# Nanobody variants against a nuclear transport factor 2 family protein

The target is a nuclear transport factor 2 family protein from Methylobacterium.

Target sequence: MSHGQAHIQHGSARGEALVEAWNRSDRAYVVAQLADTVRLEAGRPKMPGSTSVFRLTTKAAFEAELAAFPGALPMFSIVGLFEGLNTICLVLEDTDGDALAVTIEMDDDGKIACIVSYREGAAEA

Starting nanobody, numbered sequentially along its chain: QLQLVESGGGLVQAGGSMRLSCAASRNIKNYWMGWHRQAPGKQRELVAKIIGSTTYYADSVKGRFTISRDNTKNTVYLQMNSLKVEDTAVYYCAARKSFITPLYWGQGTQVTVSS

A model of the two together, with the target as the first chain:
């Protein structure tokens, strides 16, 4: 505790800032948080490399998907947030009331290196 | 949770046509919608997708397949023309709001193309 008596911040966390940026469709902010080799997996693959889940393996691919998305990004409200040393875990709810769980891992430079999202019933068949 | 139910599959001769339908349990206006297929022993692959009014097709089906949507019926269609034996697969309807969310999947409909 003594060495952990450093100012522990409650409230505005990196996860909150990221979701707020997403909700205002601030694509530049979102891209700026990513490592060049960021991986995204939307779904939990049954086997590594499965094509039944959507995945991206570069910042450039992520940026291209953001640019190609028409109009405003779909909004989320935060239902739960946990932040560890290099990990953010979010439980989000979309505007249709469907829940989404997201895990985010940062690299040693503090950039987002891995994003995995899941929801019940989204498992590979 | 969004539910998707495919229909319209069956047996068809090569060169024939077939239309698949996917009924969604809610308004799909703001959803990415798509069709995937899985042939025996192969990985599931994207066949076609529609985002707003913009469509994309796998090279293997371009010019033969057409994806369309009717938002008033919460339904997505796949019109498949000039069918080939290699089009034989289970066809799955898929949806999501954005690339960061997992796909919703239907249970699939079998398409069998006989020579």
């Amino acid at each position: 505790m003594s060495h952990g008596q450093a100012h522990i911040q409650h409230g505005s966390a990196r996860g909150e800032a990221l979701v707020e940026a997403w909700n205002r469709s601030d694509r530049a902010y979102v891209v700026a948080q990513l490592a060049d080799t960021v991986r995204l997996e939307a779904g939990r693959p049954k086997m590594p490399g499965s094509t039944s889940v959507f995945r991206l393996t570069t910042k450039a691919a992520f940026e291209a998907e953001l640019a190609a998305f028409p109009g405003a990004l779909p909004m989320f409200s935060i239902v739960g947030l946990f932040e560890g040393l290099n990990t953010i875990c979010l439980v989000l709810e979309d505007t249709d009331g469907d829940a989404l769980a997201v895990t985010i891992e940062m690299d040693d430079d503090g950039k987002i290196a891995c994003i995995v999202s899941y929801r019940e019933g989204a498992a590979e068949a | 949770q969004l539910q998707l139910v495919e229909s319209g599959g069956g047996l068809v001769q090569a060169g024939g046509s077939m239309r698949l339908s996917c009924a969604a349990s809610r308004n799909i206006k703001n959803y990415w919608m798509g069709w995937h297929r899985q042939a025996p022993g192969k990985q599931r692959e994207l066949v076609a997708k529609i985002i707003g009014s913009t469509t994309y097709y796998a090279d293997s089906v371009k010019g033969r397949f057409t994806i369309s949507r009717d938002n008033t019926k919460n339904t997505v269609y796949l019109q498949m023309n000039s069918l080939k034996v290699e089009d034989t697969a289970v066809y799955y309807c898929a949806a999501r709001k954005s690339f960061i969310t997992p796909l919703y999947w239907g249970q699939g409909t079998q398409v069998t193309v006989s020579s």

All structures and binding outcomes here are computed predictions, and none comes from an experiment.

## Variant 1

Problem: What does Lys97Asp do in the binder's CDR3 loop?

Solution: The calculation strongly disfavors it against its parent, the starting design. Lys97 forms salt bridges with target Asp94 and Asp96 and a hydrogen bond with Thr95. The variant has no reliable pose, plausibly because aspartate repels this acidic patch.

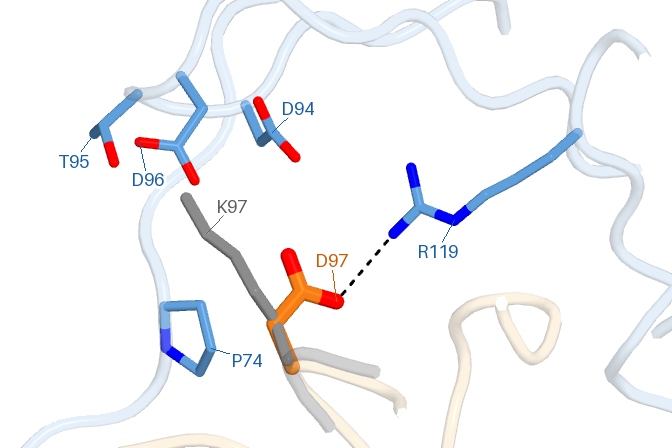
Lys97Asp near target Asp94 and Asp96, with the old side chain gray, the new one orange and target residues blue. Dashes in these pictures mark polar contacts in a single prediction; the discussion ignores those that don't recur across predictions.

## Variant 2

Problem: How does Arg96Phe + Tyr104Thr fare in CDR3?

Solution: By the model, it is less likely to bind. Arg96 rests on target Phe54, whereas Phe96 finds no lasting partner. Tyr104 hydrogen bonds to target Asp98 and Arg119, but the shorter threonine only grazes Arg119. Either loss could be responsible.

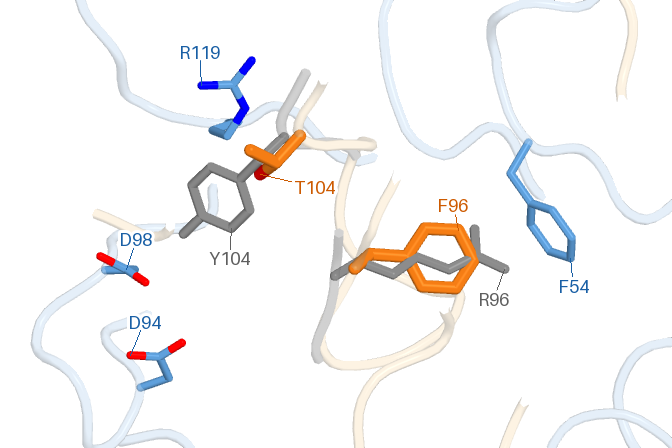
Arg96Phe + Tyr104Thr with target Phe54, Asp98 and Arg119.

## Variant 3

Problem: What follows from Pro102Asp, also in CDR3?

Solution: Predicted binding becomes far less likely. Pro102 nestles against target Ala42, Gly43, Leu100 and the strand from Ser117 to Arg119. With aspartate, the binder cannot be placed with confidence, suggesting that this niche suits a compact, rigid ring.

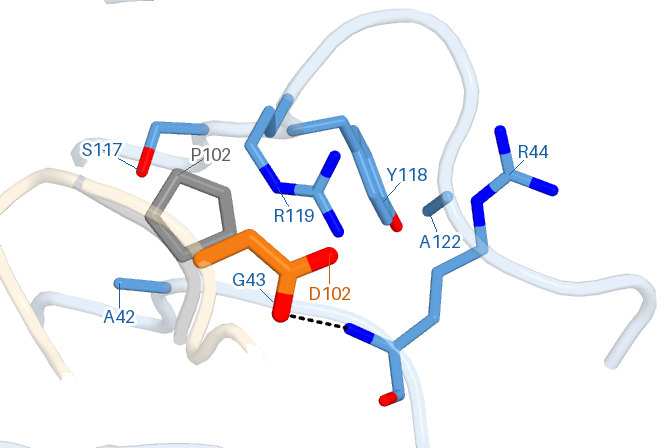
Pro102Asp beside target Ala42, Gly43 and Tyr118.

## Variant 4

Problem: How does Lys97Tyr + Pro102Leu compare with the parent?

Solution: The pair is heavily disfavored by the calculation. It removes both the charge facing the target's aspartates and the proline lying against the target strand. No dependable pose emerges to show which matters more.

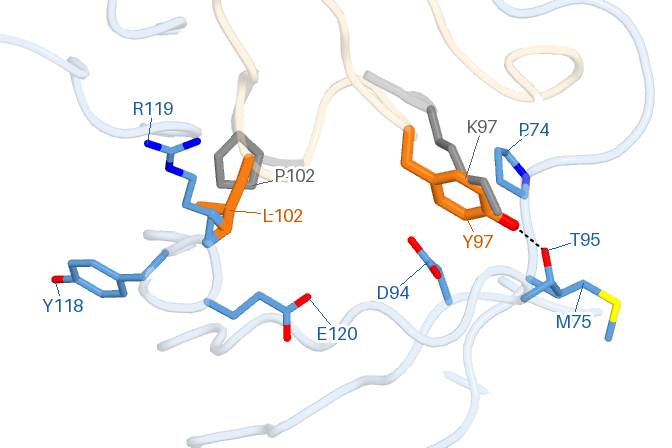
Lys97Tyr + Pro102Leu with target Pro74, Asp94 and Tyr118.

## Variant 5

Problem: What is the effect of Pro102Ser + Tyr104Phe?

Solution: The model finds binding much less likely and settles on no clear pose. Serine lacks the proline ring, and phenylalanine lacks the hydroxyl that Tyr104 can offer target Asp98 and Arg119. Their separate costs are unknown.

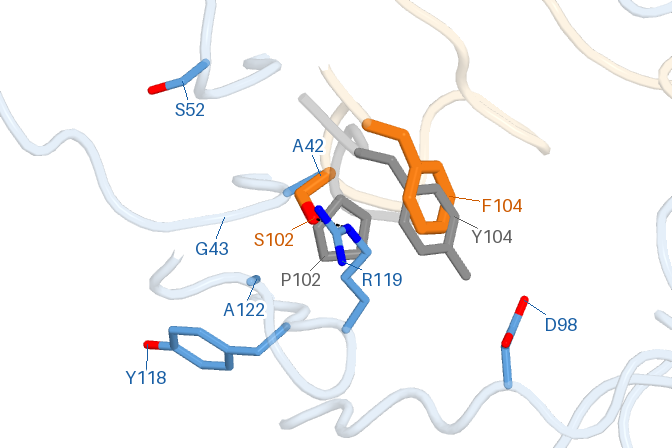
Pro102Ser + Tyr104Phe near target Gly43, Asp98 and Arg119.

## Variant 6

Problem: What does Leu103Pro change in CDR3?

Solution: The calculation rates it about level with the parent, which stays. Leu103 only brushes target Ser52 and Ala122. Pro103 makes a backbone hydrogen bond to target Arg119, and the binder's framework gains contacts with target Thr51 and Ser52, yet these bring no clear advantage.

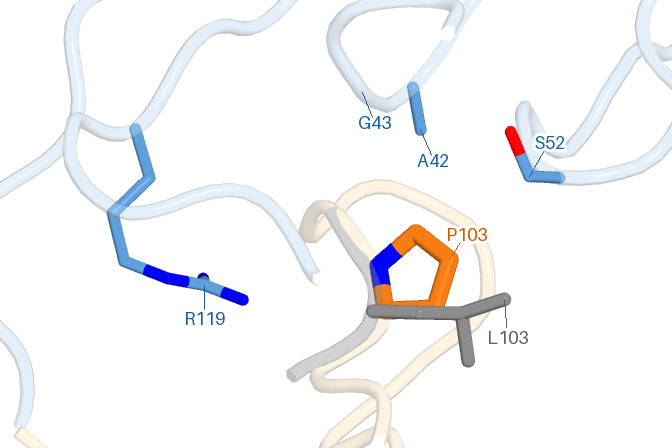
Leu103Pro with target Ser52 and Arg119.

## Variant 7

Problem: How does Leu103Tyr fare at the same position?

Solution: It is favored by the calculation and becomes the parent. Where leucine hardly reaches the target, tyrosine lies against its Ser52 and Phe54, probably because a broad aromatic ring covers this surface better. Binder Pro102 also gains a backbone hydrogen bond to target Arg119, and binder Gln43 meets target Thr51.

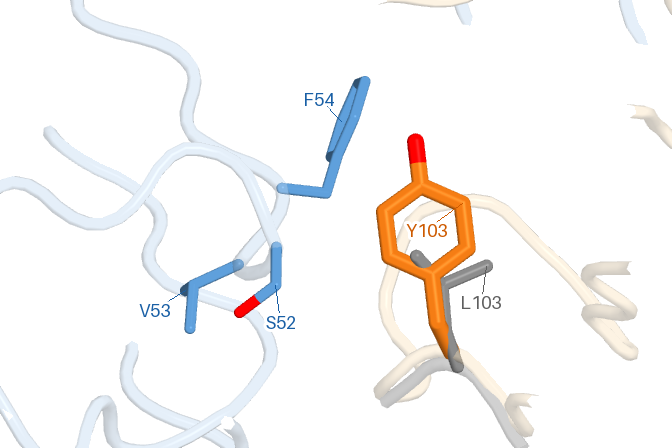
Leu103Tyr beside target Ser52, Val53 and Phe54.

## Variant 8

Problem: What happens with Thr101Lys in CDR3?

Solution: Binding is far less likely, by the model. Thr101 sits against target Phe76 and Leu100, and the lysine variant yields no trustworthy pose. A long, charged side chain is probably hard to accommodate beside these hydrophobic residues.

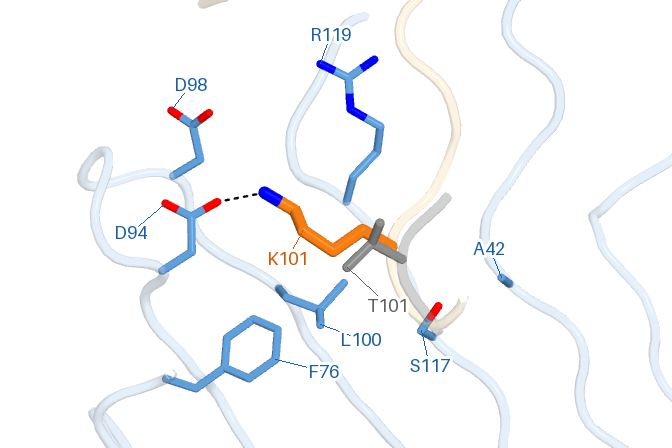
Thr101Lys among target Phe76, Leu100 and Arg119.

## Variant 9

Problem: Where does Phe99Tyr + Thr101Ile stand against the parent?

Solution: The calculation disfavors it by a wide margin. Phe99, in CDR3, occupies a largely hydrophobic target pocket that includes Trp22, Leu40, Leu56 and Phe62. Tyrosine hydrogen bonds to the backbone of target Leu66 but loses Leu40, Leu56 and Phe62, perhaps shifting to satisfy its hydroxyl. Ile101 keeps target Phe76 and loses Leu100, so it may share the blame.

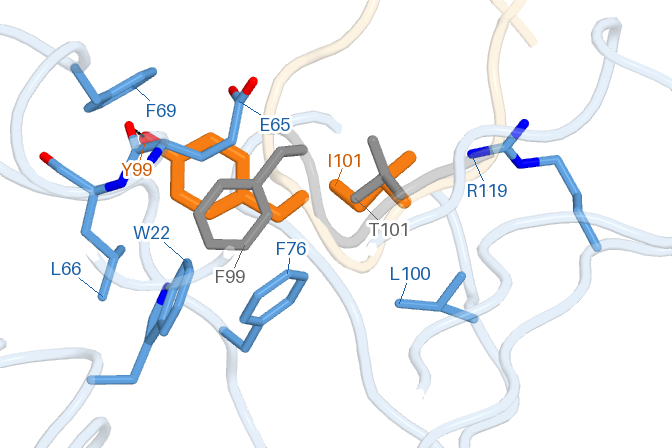
Phe99Tyr + Thr101Ile with target Trp22, Leu66 and Phe76.

## Variant 10

Problem: What comes of Arg96Pro + Phe99Ile?

Solution: The modelled chance of binding falls sharply. Both original residues touch target Phe54, and their replacements give no convincing pose. Proline may distort the base of CDR3, though the isoleucine's part cannot be separated.

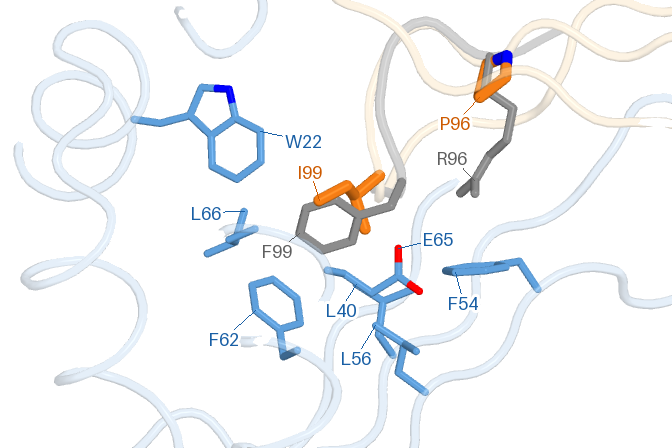
Arg96Pro + Phe99Ile near target Trp22, Phe54 and Phe62.

## Variant 11

Problem: What does Trp32Leu + Thr101Asn do across CDR1 and CDR3?

Solution: The model makes this variant more likely to bind, and both edits carry forward. Leu32 touches target Phe69, as tryptophan does. Asn101 only skims target Phe76 and Leu100, where threonine sits closer, and binder Tyr104 loses its hydrogen bond to target Arg119. These contacts do not explain the gain, and neither edit can be credited alone.

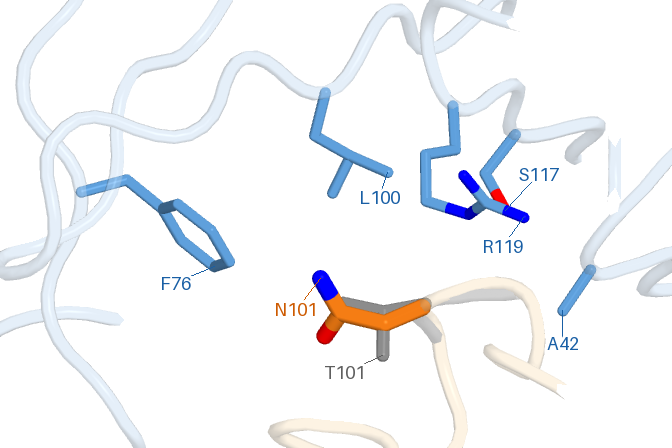
Thr101Asn with target Ala42, Phe76, Leu100 and Ser117.

## Variant 12

Problem: How does the model judge Asn101Ser + Tyr103Glu?

Solution: It judges binding less likely. Serine makes the same faint contacts as asparagine. Glu103 keeps a backbone hydrogen bond to target Arg119 but gives up the ring's contact with Ser52 and Phe54, which seems the likelier cause.

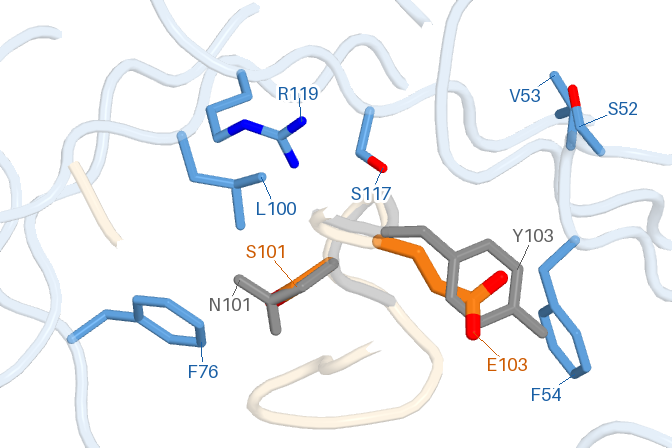
Asn101Ser + Tyr103Glu with target Ser52, Phe54 and Phe76.

## Variant 13

Problem: What results from Arg26Phe + Tyr103Ser?

Solution: This combination is strongly disfavored by the calculation. Arg26, in CDR1, forms salt bridges with target Asp96 and Asp98, while phenylalanine makes no stable contact. Ser103 loses the packing against target Ser52 and Phe54. Both losses probably count, despite added salt bridges from binder Lys97.

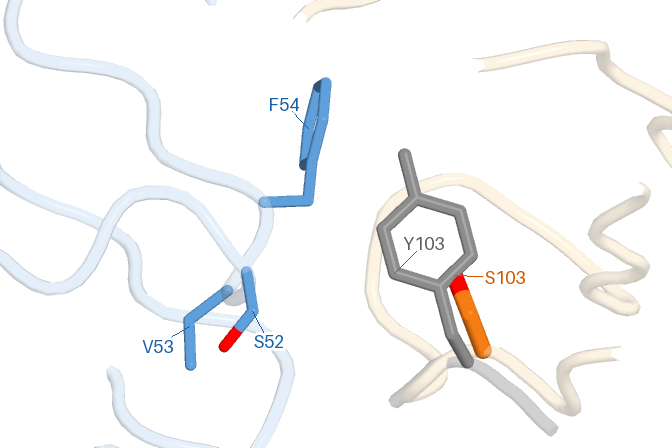
Tyr103Ser beside target Ser52, Val53 and Phe54.

## Variant 14

Problem: How does Pro102Ile compare with the parent?

Solution: It is much less likely to bind, by the model. Isoleucine retains target Gly43, Tyr118 and Arg119 but loses Ala42, Leu100 and Ser117, and the binder's framework lets go of target Thr51. Hydrophobic character alone apparently cannot replace proline's shape and backbone constraint.

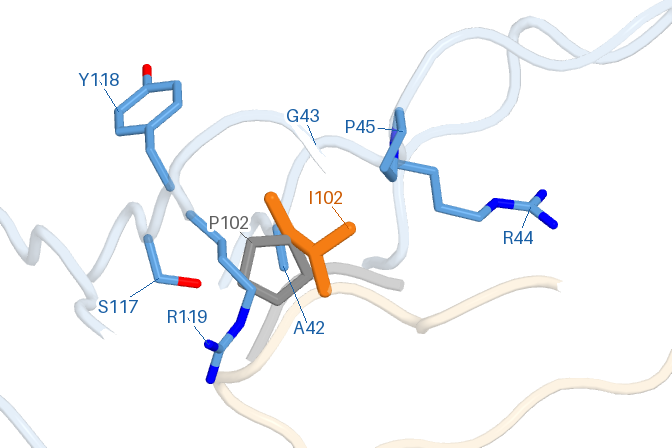
Pro102Ile near target Ala42, Gly43, Ser117 and Tyr118.

## Variant 15

Problem: What is the effect of Arg96Met + Phe99Val?

Solution: Predicted binding is essentially unchanged, and the parent stays. Met96 keeps arginine's contact with target Phe54 and adds Phe69. Val99 reaches only Phe54 and Phe62 of the target pocket that phenylalanine fills. The edits may offset each other, or each may matter little.

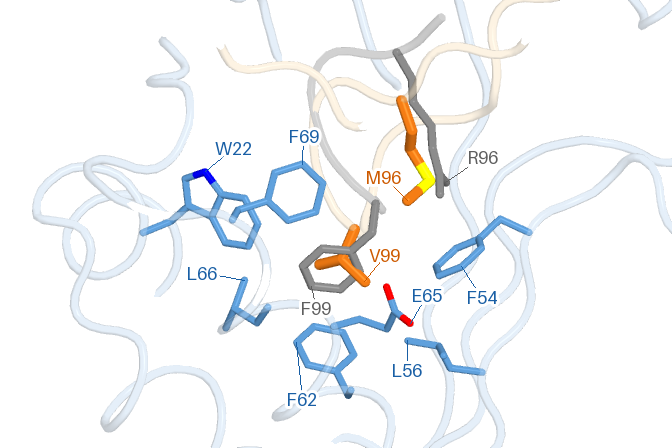
Arg96Met + Phe99Val with target Phe54, Phe62 and Phe69.

## Variant 16

Problem: What happens with Arg96Leu + Pro102Phe?

Solution: The calculation heavily disfavors it. The parent's contacts, Arg96 with target Phe54 and Pro102 with its niche, give way to an uncertain pose. Phenylalanine may be too bulky there, in keeping with the other proline replacements, but Leu96 could contribute.

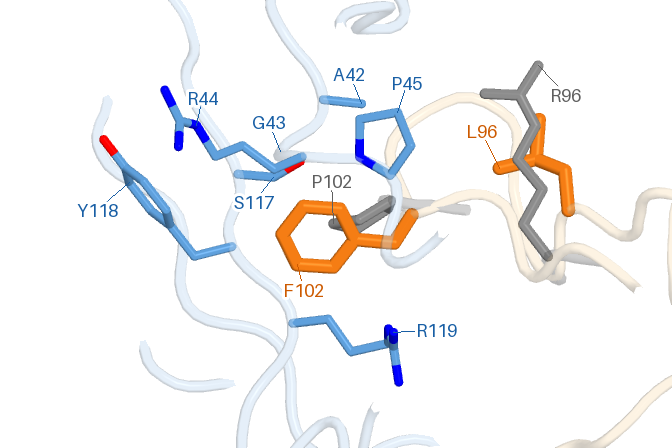
Arg96Leu + Pro102Phe with target Ala42, Gly43 and Tyr118.

## Variant 17

Problem: What does Lys97Gly do?

Solution: It makes binding less likely, by the model. In this parent, Lys97 leans on target Pro74, hydrogen bonds to Thr95 and pairs with Asp96. Glycine merely grazes target Phe69 and Pro74. The penalty is milder than aspartate's on an earlier parent, perhaps because glycine removes attraction without adding repulsion.

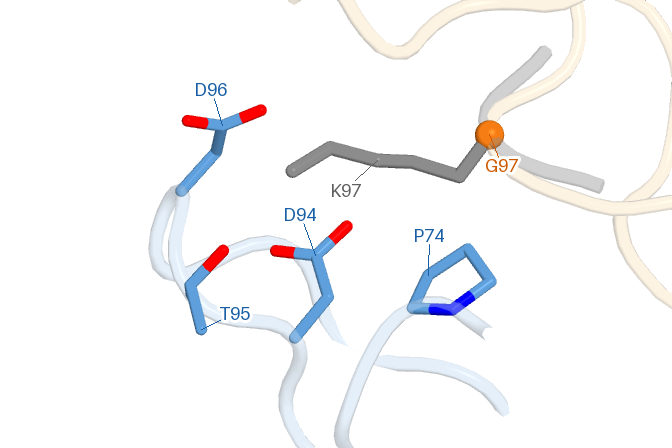
Lys97Gly near target Pro74, Thr95 and Asp96.

## Variant 18

Problem: How does Lys49His + Phe99Tyr fare?

Solution: The model rates it far less likely to bind. Lys49, in CDR2, has only a glancing contact with target Glu65, and histidine has none that persists. Tyr99 loses target Trp22, Leu40, Leu56 and Phe62. This again suggests that a hydroxyl suits the pocket poorly, although Phe99Tyr is not tested alone.

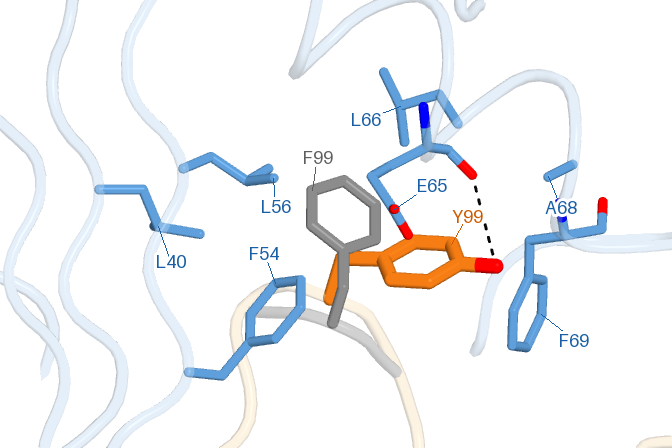
Phe99Tyr among target Leu40, Phe54, Leu56 and Leu66.

## Variant 19

Problem: What follows from Tyr56Asn + Phe99Val?

Solution: The calculation favors it, and it becomes the parent. Binder position 56, in CDR2, has no consistent target contact before or after. Val99 keeps target Trp22, Phe62, Glu65 and Leu66 while losing Leu40, Phe54 and Leu56. Binder Arg96 gains a salt bridge to target Glu65, and binder Lys97 trades target Pro74 and Thr95 for a salt bridge to Asp94. A smaller hydrophobic residue may let the loop settle differently, but neither edit is isolated.

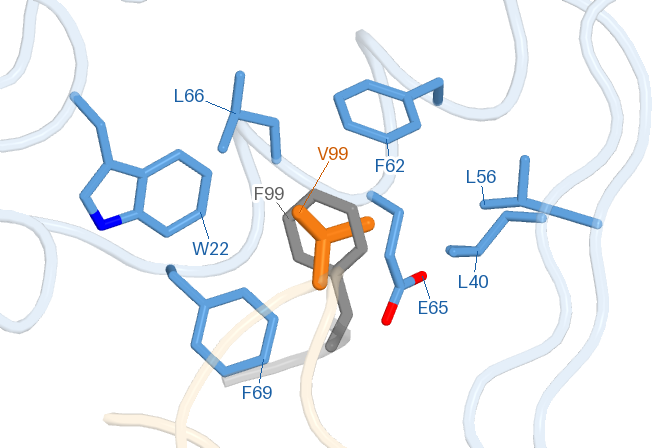
Phe99Val with target Trp22, Phe62, Glu65 and Leu66.

## The overall best design

Variant 19 ranks highest and is far more likely to bind than the start, by the model. It carries Trp32Leu + Tyr56Asn + Phe99Val + Thr101Asn + Leu103Tyr.

Final sequence: QLQLVESGGGLVQAGGSMRLSCAASRNIKNYLMGWHRQAPGKQRELVAKIIGSTTNYADSVKGRFTISRDNTKNTVYLQMNSLKVEDTAVYYCAARKSVINPYYWGQGTQVTVSS

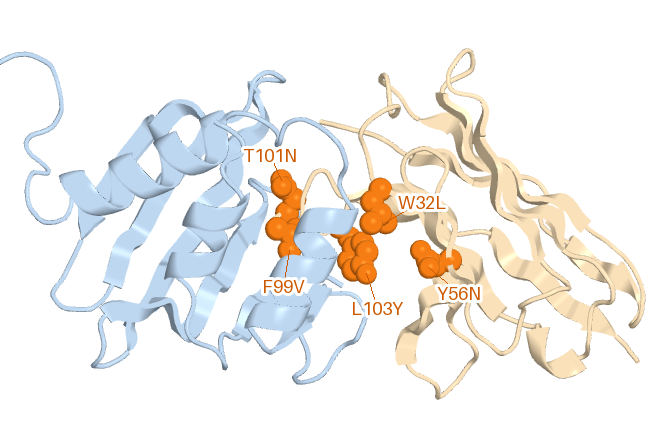
The whole final complex, with the target pale blue, the binder pale orange and side chains that differ from the start as orange spheres.

## What this target wants from a binder

The predictions favor an interface carried mainly by CDR3, with positive charge facing the target's Asp94, Asp96 and Asp98. Binder Lys97 supplies it, joined by Arg26 from CDR1. They also favor proline at binder position 102, against the target strand, and tyrosine at 103, over target Ser52 and Phe54. Binder Tyr104 adds a hydrogen bond to target Asp98, though its value is tested only alongside other edits.

The target pocket around Trp22 and Phe62 appears to prefer nonpolar side chains: valine or phenylalanine at binder position 99, next to Ile100. Modest polar residues, threonine or asparagine, are accommodated at 101.

The predictions argue most clearly against replacing binder Pro102, removing or reversing the charge at 97, and placing lysine at 101. Paired edits also caution against tyrosine at 99, glutamate or serine at 103, and the loss of Arg26.